A binder for this DUF2442 domain-containing protein from Chitinophagaceae must cover a surface where aromatic and aliphatic side chains lie among acids and lysines. Burying the nonpolar groups is favorable, but a charge taken out of water needs a partner in return. Every structure and every effect on binding described here is predicted by computation, not measured.

The target sequence is: MQFPKIISVEALQKYKLNLLFSDGTEGVYDVEDIAGKGVFKIWDVDENFFKVFINRESGAISWPGEIDIDTINAYCTIKKISPENCFQKQVKYAADQ

The starting minibinder, of 86 residues, is: ERVRLFVDPTRLRKNGGKVRYYVDVYIRFGERVLWFSFDFLDDDDARLREARRQIREYFRELGMDPEIINYFANQFLRRVIEPFED

Predicted complex (target, then binder):
């Protein structure tokens, strides 16, 4: 069973993203906790935060300049579940192969 | 056990007058453990990008879903950009 795919992303304001997933999940994901840190400093330059897109090869939430974030933390935050719930199925699947 | 990422950036050494950060990475998922080490001089973004690439390749070779690959690569990055707040 594959993890739900991200369908669309839209920056609402710094640092909030509206996300839609293939299972119908939609919600706002706030990334203020990492804004201004390390490689994410680029979000504060010009309108870079708003240039967000989905990288079709990796499936990651991406920005120009090779900056991205994962969809698992985003999905789990919106669903109010622990990321470990997403991994237990994957760990069992890998063990069975 | 559950999935866990541990990054230890506390191994610091000088090399030719430059500060070298040494990072141990442990990733545990189920009964499998990935661990490797790398080093970088000062705040070298190129080395951090290379470490992320190696993490992605490891999970890709295991056949993990892209979302899982992205998760671990990003968890590594999050830990490294704040390695000295502790």
């Amino acid at each position: 069973m594959q993890f739900p795919k991200i369908i669309s992303v839209e920056a609402l304001q710094k640092y909030k993203l509206n996300l839609l997933f293939s299972d119908g999940t939609e919600g706002v994901y706030d990334v203020e906790d990492i804004a201004g840190k390390g490689v994410f400093k680029i979000w504060d330059v010009d309108e870079n935060f708003f240039k967000v897109f989905i990288n079709r090869e990796s499936g990651a939430i991406s920005w120009p300049g090779e900056i991205d974030i994962d969809t698992i933390n985003a999905y789990c935050t919106i669903k109010k579940i622990s990321p470990e719930n997403c991994f237990q199925k994957q760990v069992k699947y890998a063990a069975d192969q | 056990e559950r999935v866990r990422l541990f990054v230890d950036p506390t191994r610091l050494r000088k090399n030719g007058g430059k500060v070298r950060y040494y990072v141990d990475v442990y990733i545990r998922f189920g009964e499998r453990v990935l661990w490797f080490s790398f080093d970088f001089l000062d705040d070298d973004d190129a080395r951090l990008r290379e470490a992320r690439r190696q993490i992605r390749e490891y999970f890709r070779e295991l056949g993990m879903d892209p979302e899982i690959i992205n998760y671990f690569a990003n968890q590594f990055l999050r830990r490294v950009i704040e390695p000295f707040e502790d």

The binder's second helix lies across the target, with Tyr71 against target Ile72 and Phe87, and Leu77 against target Val39 and Phe40. Its first helix offers Arg52 and Arg56 to target Asp68. Each variant is made from the baseline, the best design so far, and compared with it.

Predicted affinity after L5M stands above that of the starting design. Neither leucine nor methionine at this first-strand position holds a steady contact with the target, and binder Val3 loses its packing on target Phe87. The contacts do not explain the gain. Met5 enters the baseline.

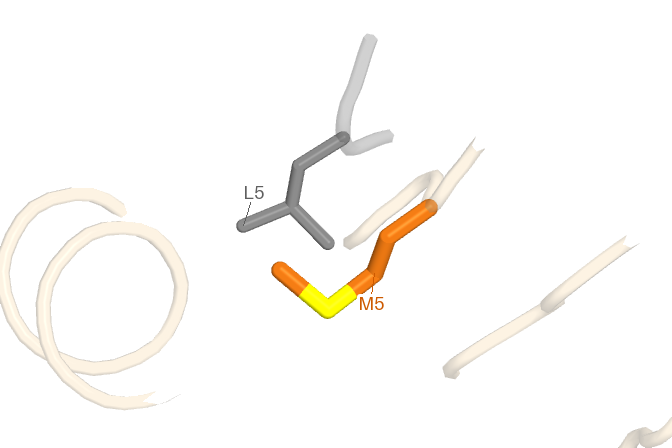
The L5M site, with no target residue near enough to draw; close-ups show the old side chain in gray, the new in orange and target residues in blue. These views use one predicted model apiece and draw its polar contacts as dashes; the description keeps to bonds found in a majority of the models.

Taken alone, R78K gives a variant that is predicted to bind less tightly than the baseline. Arg78, on the binder's second helix, hydrogen-bonds to target Tyr29, forms a salt bridge with Asp33 and rests on Ile34. Lysine keeps only the Ile34 contact, and the pose shifts. Since the charge is unchanged, the site probably depends on the reach and multiple donors of the guanidinium group. Arg78 stays.

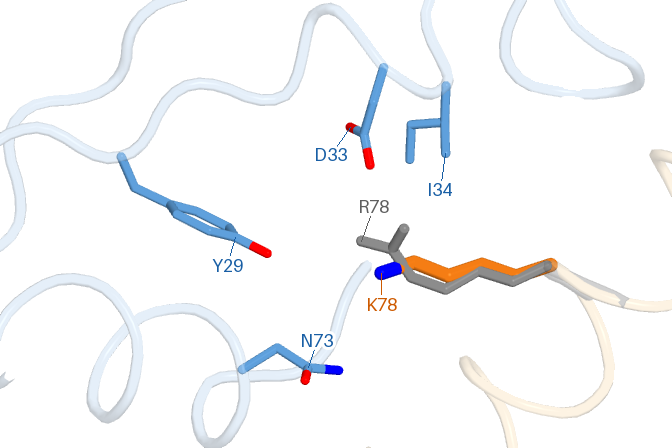
R78K beside target Tyr29, Asp33, Ile34 and Asn73.

The F29L/R56Y form is predicted to grip the target far less tightly. In the binder's second strand, Leu29 reaches target Ala94, whereas Phe29 has no steady partner in this baseline. Tyr56 gives up the arginine's salt bridge to target Asp68 with nothing in its place, and binder Asn74 loses its hydrogen bond to target Asp70. The lost charge pair is a plausible cause, but the mutations are not tested separately. Both are dropped.

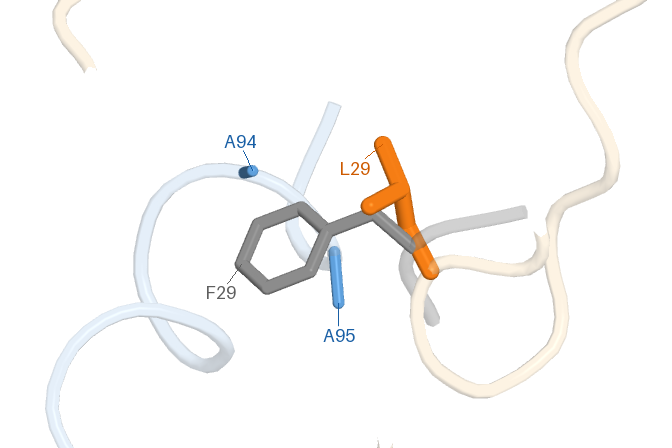
F29L near target Ala94 and Ala95, with the old binder laid onto the new pose.

Combining E1P, F29P and E67R is expected to make a much worse binder. The N-terminal proline only grazes the target, and Pro29 removes a backbone hydrogen-bond donor from a strand, which could disturb the fold. On the second helix, Arg67 still packs on target Phe3 and Ile72 and bonds to the Phe3 backbone, but it puts a positive charge where glutamate paired with target Lys5. The pose shifts, and no single mutation can be blamed. The baseline stands.

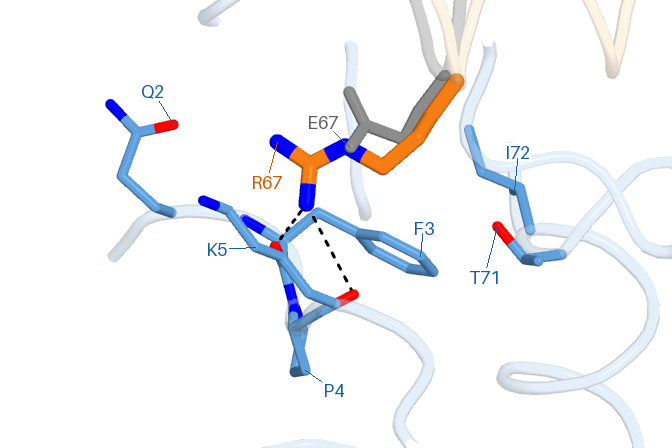
E67R among target Phe3, Pro4, Lys5 and Ile72.

With E67Q and L77G together, predicted affinity is greatly diminished. The variant cannot be placed reliably on the target, so its new contacts are unknown. Glutamine removes the charge that faces target Lys5, while glycine removes the side chain that covers target Val39 and Phe40. This variant cannot distinguish the two effects and is discarded.

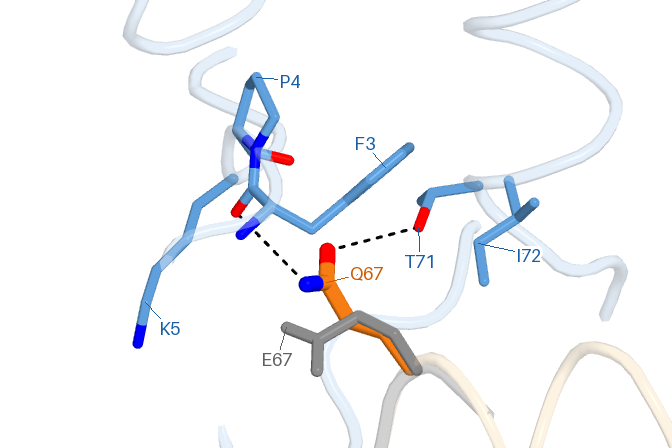
E67Q with target Phe3, Lys5 and Ile72.

Computed affinity after L77G alone falls far below that of the baseline. Again no dependable pose emerges, so this mutation is enough to account for the preceding result. Glycine offers nothing to the nonpolar patch at target Val39 and Phe40, and it also favors helix poorly. Both effects may contribute, and Leu77 is kept.

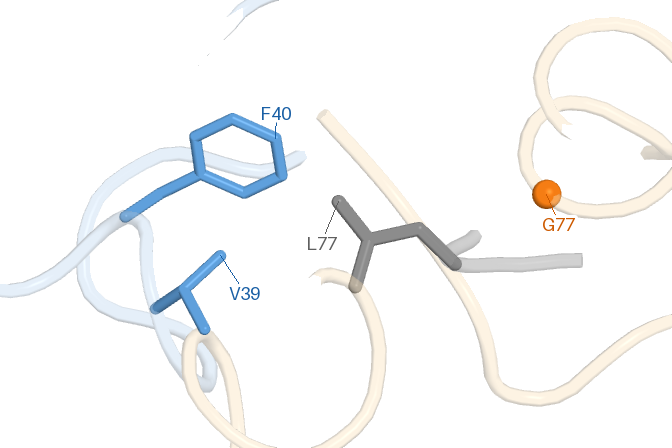
L77G opposite target Val39 and Phe40, with the variant laid onto the earlier design's pose.

The E1L variant is expected to bind less tightly than the baseline. The binder's terminal glutamate only brushes target Val91 and Lys92, whereas leucine packs on Val91. That extra contact does not explain the decline, and it shows that added packing need not improve a design. Glu1 remains.

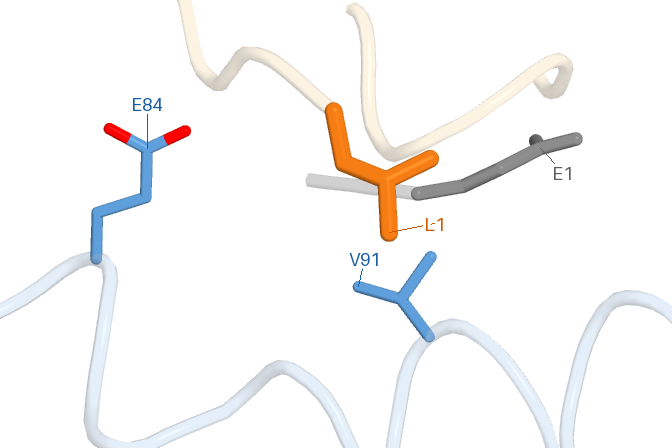
E1L near target Glu84 and Val91, with the old binder laid onto the new pose.

The Q75I form has a weaker predicted grip on the target. Gln75, on the binder's second helix, hydrogen-bonds to target Asn73, which isoleucine cannot do with its side chain. Ile75 finds no lasting contact, the pose shifts, and neighboring Asn74 loses its bond to target Asp70. This part of the helix appears to need a polar group to hold its alignment, and Gln75 is retained.

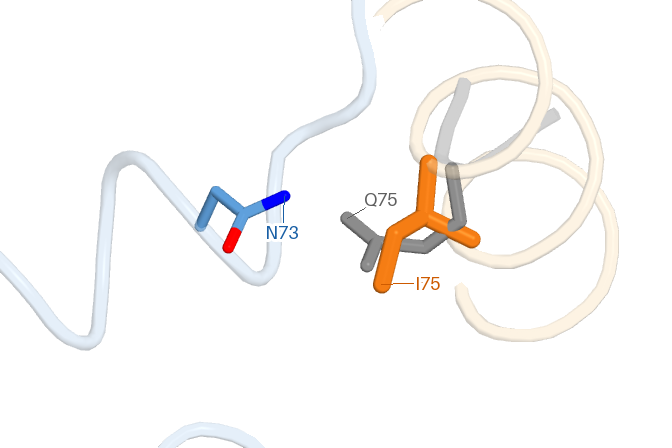
Q75I beside target Asn73.

R28S is predicted to yield a better binder. Neither residue at this second-strand position engages the target steadily. Elsewhere, binder Phe84 settles against target Lys37 and Gly38, while binder Leu77 leaves target Val39. Any benefit is presumably indirect, and the contacts do not show how it arises. Ser28 joins the baseline.

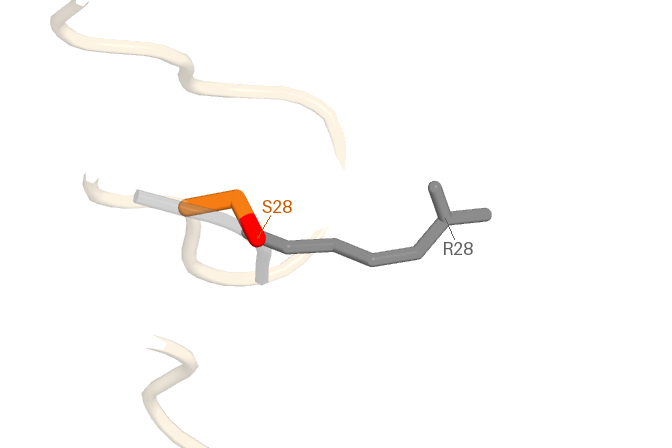
The R28S site, with no target residue close enough to be drawn.

With F6R, N15G and D86Q, predicted affinity improves over the baseline. In the first strand, Arg6 gives up the phenylalanine's packing on target Ala95 and Asp96 and just skims Gln97, while position 15 lacks a steady contact before and after. At the binder's C terminus, Asp86 hardly meets target Lys37, but Gln86 packs on it and hydrogen-bonds to the backbone of Ala35. Binder Leu77 also regains target Val39. A longer, neutral amide may suit a loop flanked by the target's acidic Glu32 and Asp33, although the credit cannot be divided. All three mutations are carried forward.

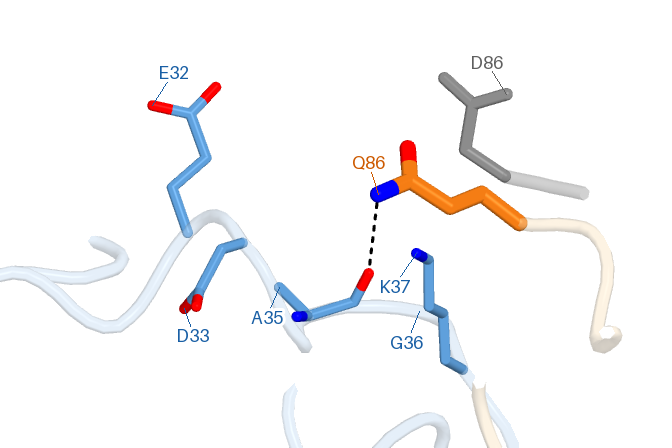
D86Q against the target loop containing Glu32, Asp33, Ala35 and Lys37.

Modelled affinity after R52N, I81Q and F84Q stands about level with the baseline. Asn52 loses the arginine's salt bridge and backbone hydrogen bond to target Asp68, and Gln84 loses the phenylalanine's packing on target Lys37 and Gly38. Gln81 leaves target Phe40 but stays against Ile34 and Lys37, adding a bond to the Lys37 backbone. Meanwhile binder Asp42 pairs with target Lys41, and binder Asp45 meets target Val39. Gains and losses may offset each other. The baseline is unchanged.

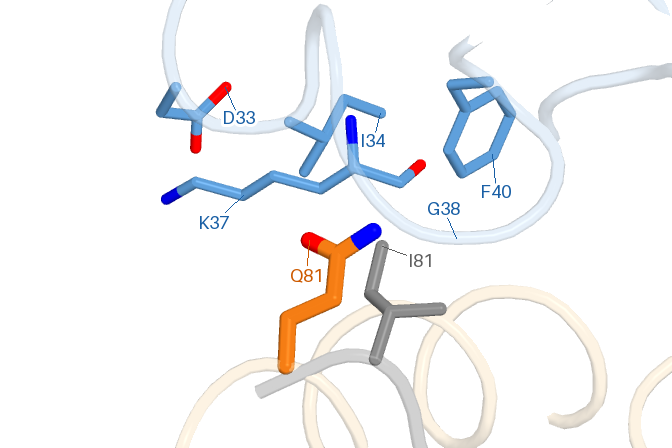
I81Q among target Ile34, Lys37 and Phe40.

Taken alone, E67Q is predicted to leave the binder holding about as tightly as the baseline does. Glutamine preserves the packing on target Phe3 and Ile72 and trades the Lys5 salt bridge for a hydrogen bond to the backbone of target Pro4. A negative charge therefore seems dispensable here when a similarly shaped polar residue takes its place. With no gain, Glu67 stays.

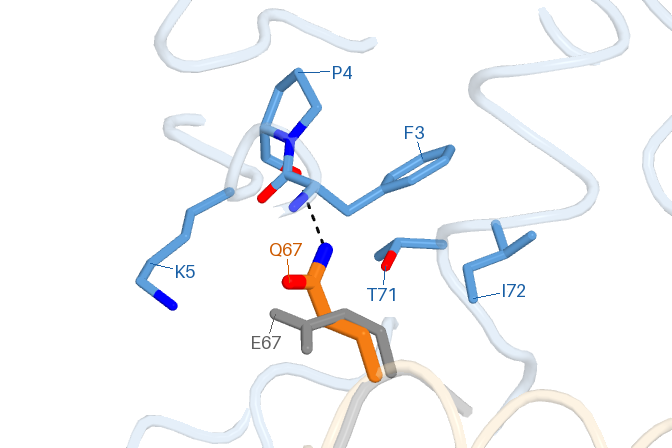
E67Q beside target Phe3, Pro4, Lys5 and Ile72.

The M5Y form is expected to grip the target less tightly. In the present baseline, binder Met5 packs on target Tyr93. Tyrosine fails to keep that contact, and binder Arg2 also leaves target Lys92. A flexible thioether may fit here more readily than a rigid ring, so Met5 is kept.

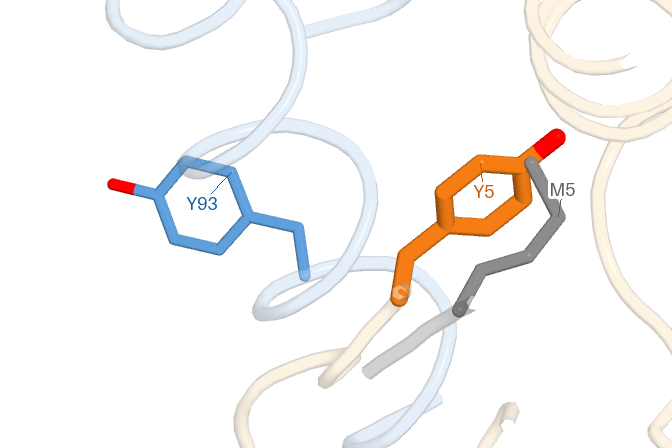
M5Y next to target Tyr93.

R6L, L48R and R49G together are predicted to make a far worse binder. No reliable pose is obtained. In the baseline, binder Arg6 and Leu48 only graze the target, while Arg49 pairs with target Glu66 and bonds to the backbone of Gly65. Beyond removing those interactions, the variant places a charge and a glycine side by side in the first helix, which may destabilize it. The cause is unresolved, and none of the three is adopted.

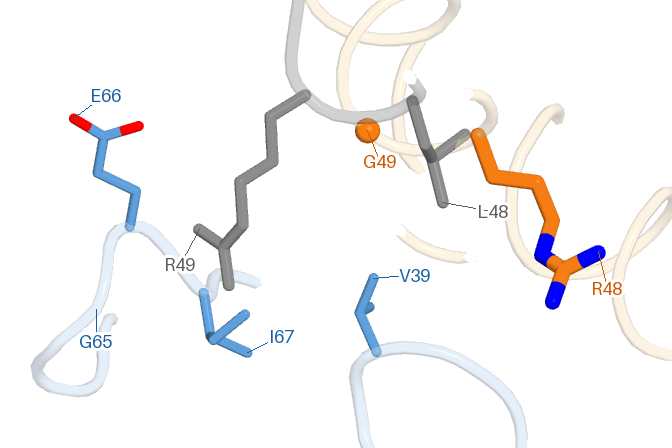
R49G and L48R near target Val39, Gly65 and Glu66.

For R49L with L77I, predicted affinity is improved over the baseline. Leu49 abandons the arginine's interactions with target Gly65 and Glu66 and packs on Val39. Ile77 keeps target Phe40 but releases Val39, which binder Asp45 now also touches. Binder Arg52 moves its backbone hydrogen bond from target Asp68 to Glu66. The first helix thus takes over the covering of Val39, and the Arg49 salt bridge appears replaceable. The two mutations may complement each other, though neither is isolated. Both enter the baseline.

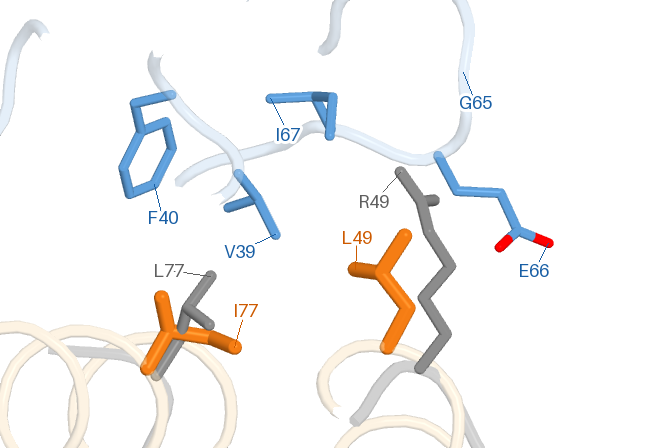
R49L and L77I with target Val39, Phe40, Gly65 and Glu66.

Predicted affinity after V3Q and R78N lies far below that of the baseline. By this stage, binder Val3 packs on target Val91 and forms backbone hydrogen bonds with Lys92 and Ala94; Gln3 instead rests on target Phe87. The short, neutral Asn78 loses target Tyr29 and Asp33 and hardly reaches Ile34, and the pose shifts. The result agrees with that of R78K, but the displaced N terminus may share the responsibility. Both mutations are rejected.

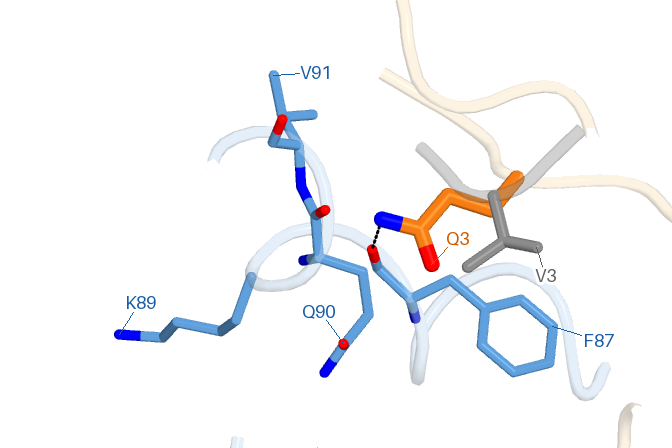
V3Q near target Phe87, Gln90 and Val91, with the old binder laid onto the new pose.

The variant carrying E1N, D42N and E67Q is expected to bind about as tightly as the baseline. Binder positions 1 and 42 lie in loops and make glancing contact at most, before or after. Gln67 again keeps target Phe3 and Ile72 and bonds to the Pro4 backbone, while binder Arg2 and Val3 lose their hold on target Ala94. These three acids appear replaceable as a group, but without advantage, so the baseline stands.

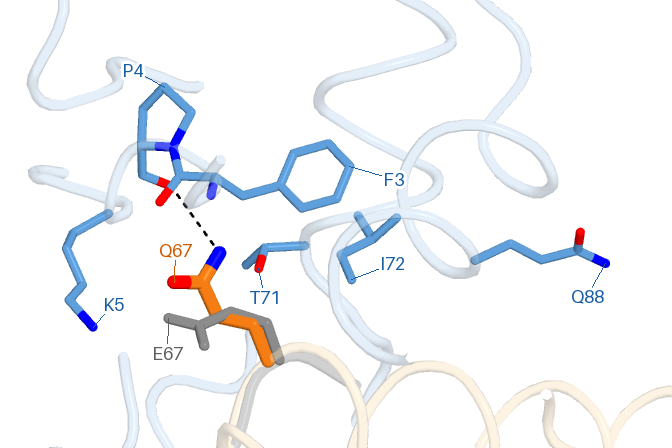
E67Q with target Phe3, Pro4, Lys5, Ile72 and Gln88.

The best design carries L5M, F6R, N15G, R28S, R49L, L77I and D86Q. It is predicted to bind far better than the starting design, through a confidently modelled interface.

Its sequence is: ERVRMRVDPTRLRKGGGKVRYYVDVYISFGERVLWFSFDFLDDDDARLLEARRQIREYFRELGMDPEIINYFANQFIRRVIEPFEQ

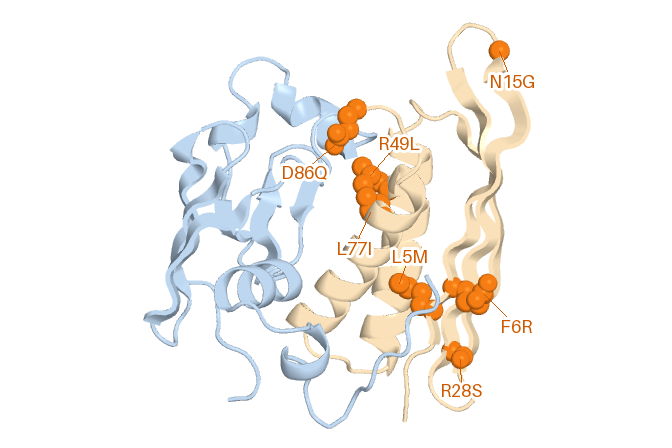
The final complex, with the target pale blue, the binder pale orange and the side chains that differ from the start as orange spheres.

For this target, the predictions favor a helix that combines nonpolar packing with well-placed polar groups. Binder position 77 needs an aliphatic side chain against target Phe40, with Val39 covered from there or by Leu49. Position 78 favors arginine for target Tyr29 and Asp33, and position 75 favors a hydrogen-bonding residue such as glutamine for target Asn73. Position 67 accepts glutamate or glutamine against target Phe3 and Ile72. Tyr71 sits centrally in the interface but is never varied, so its importance is inferred from structure alone.

At the edges, the favored design has methionine at position 5, Val3 along the target's C-terminal segment, Arg52 and Arg56 facing target Asp68, and Gln86 on the loop around target Lys37. Support for all of these except Met5 comes only from contacts and combined mutations. The predictions argue against glycine at 77, lysine at 78, isoleucine at 75, tyrosine at 5 and leucine at 1. With less certainty, they also discourage proline in the second strand, glycine in the first helix and a positive charge facing target Lys5.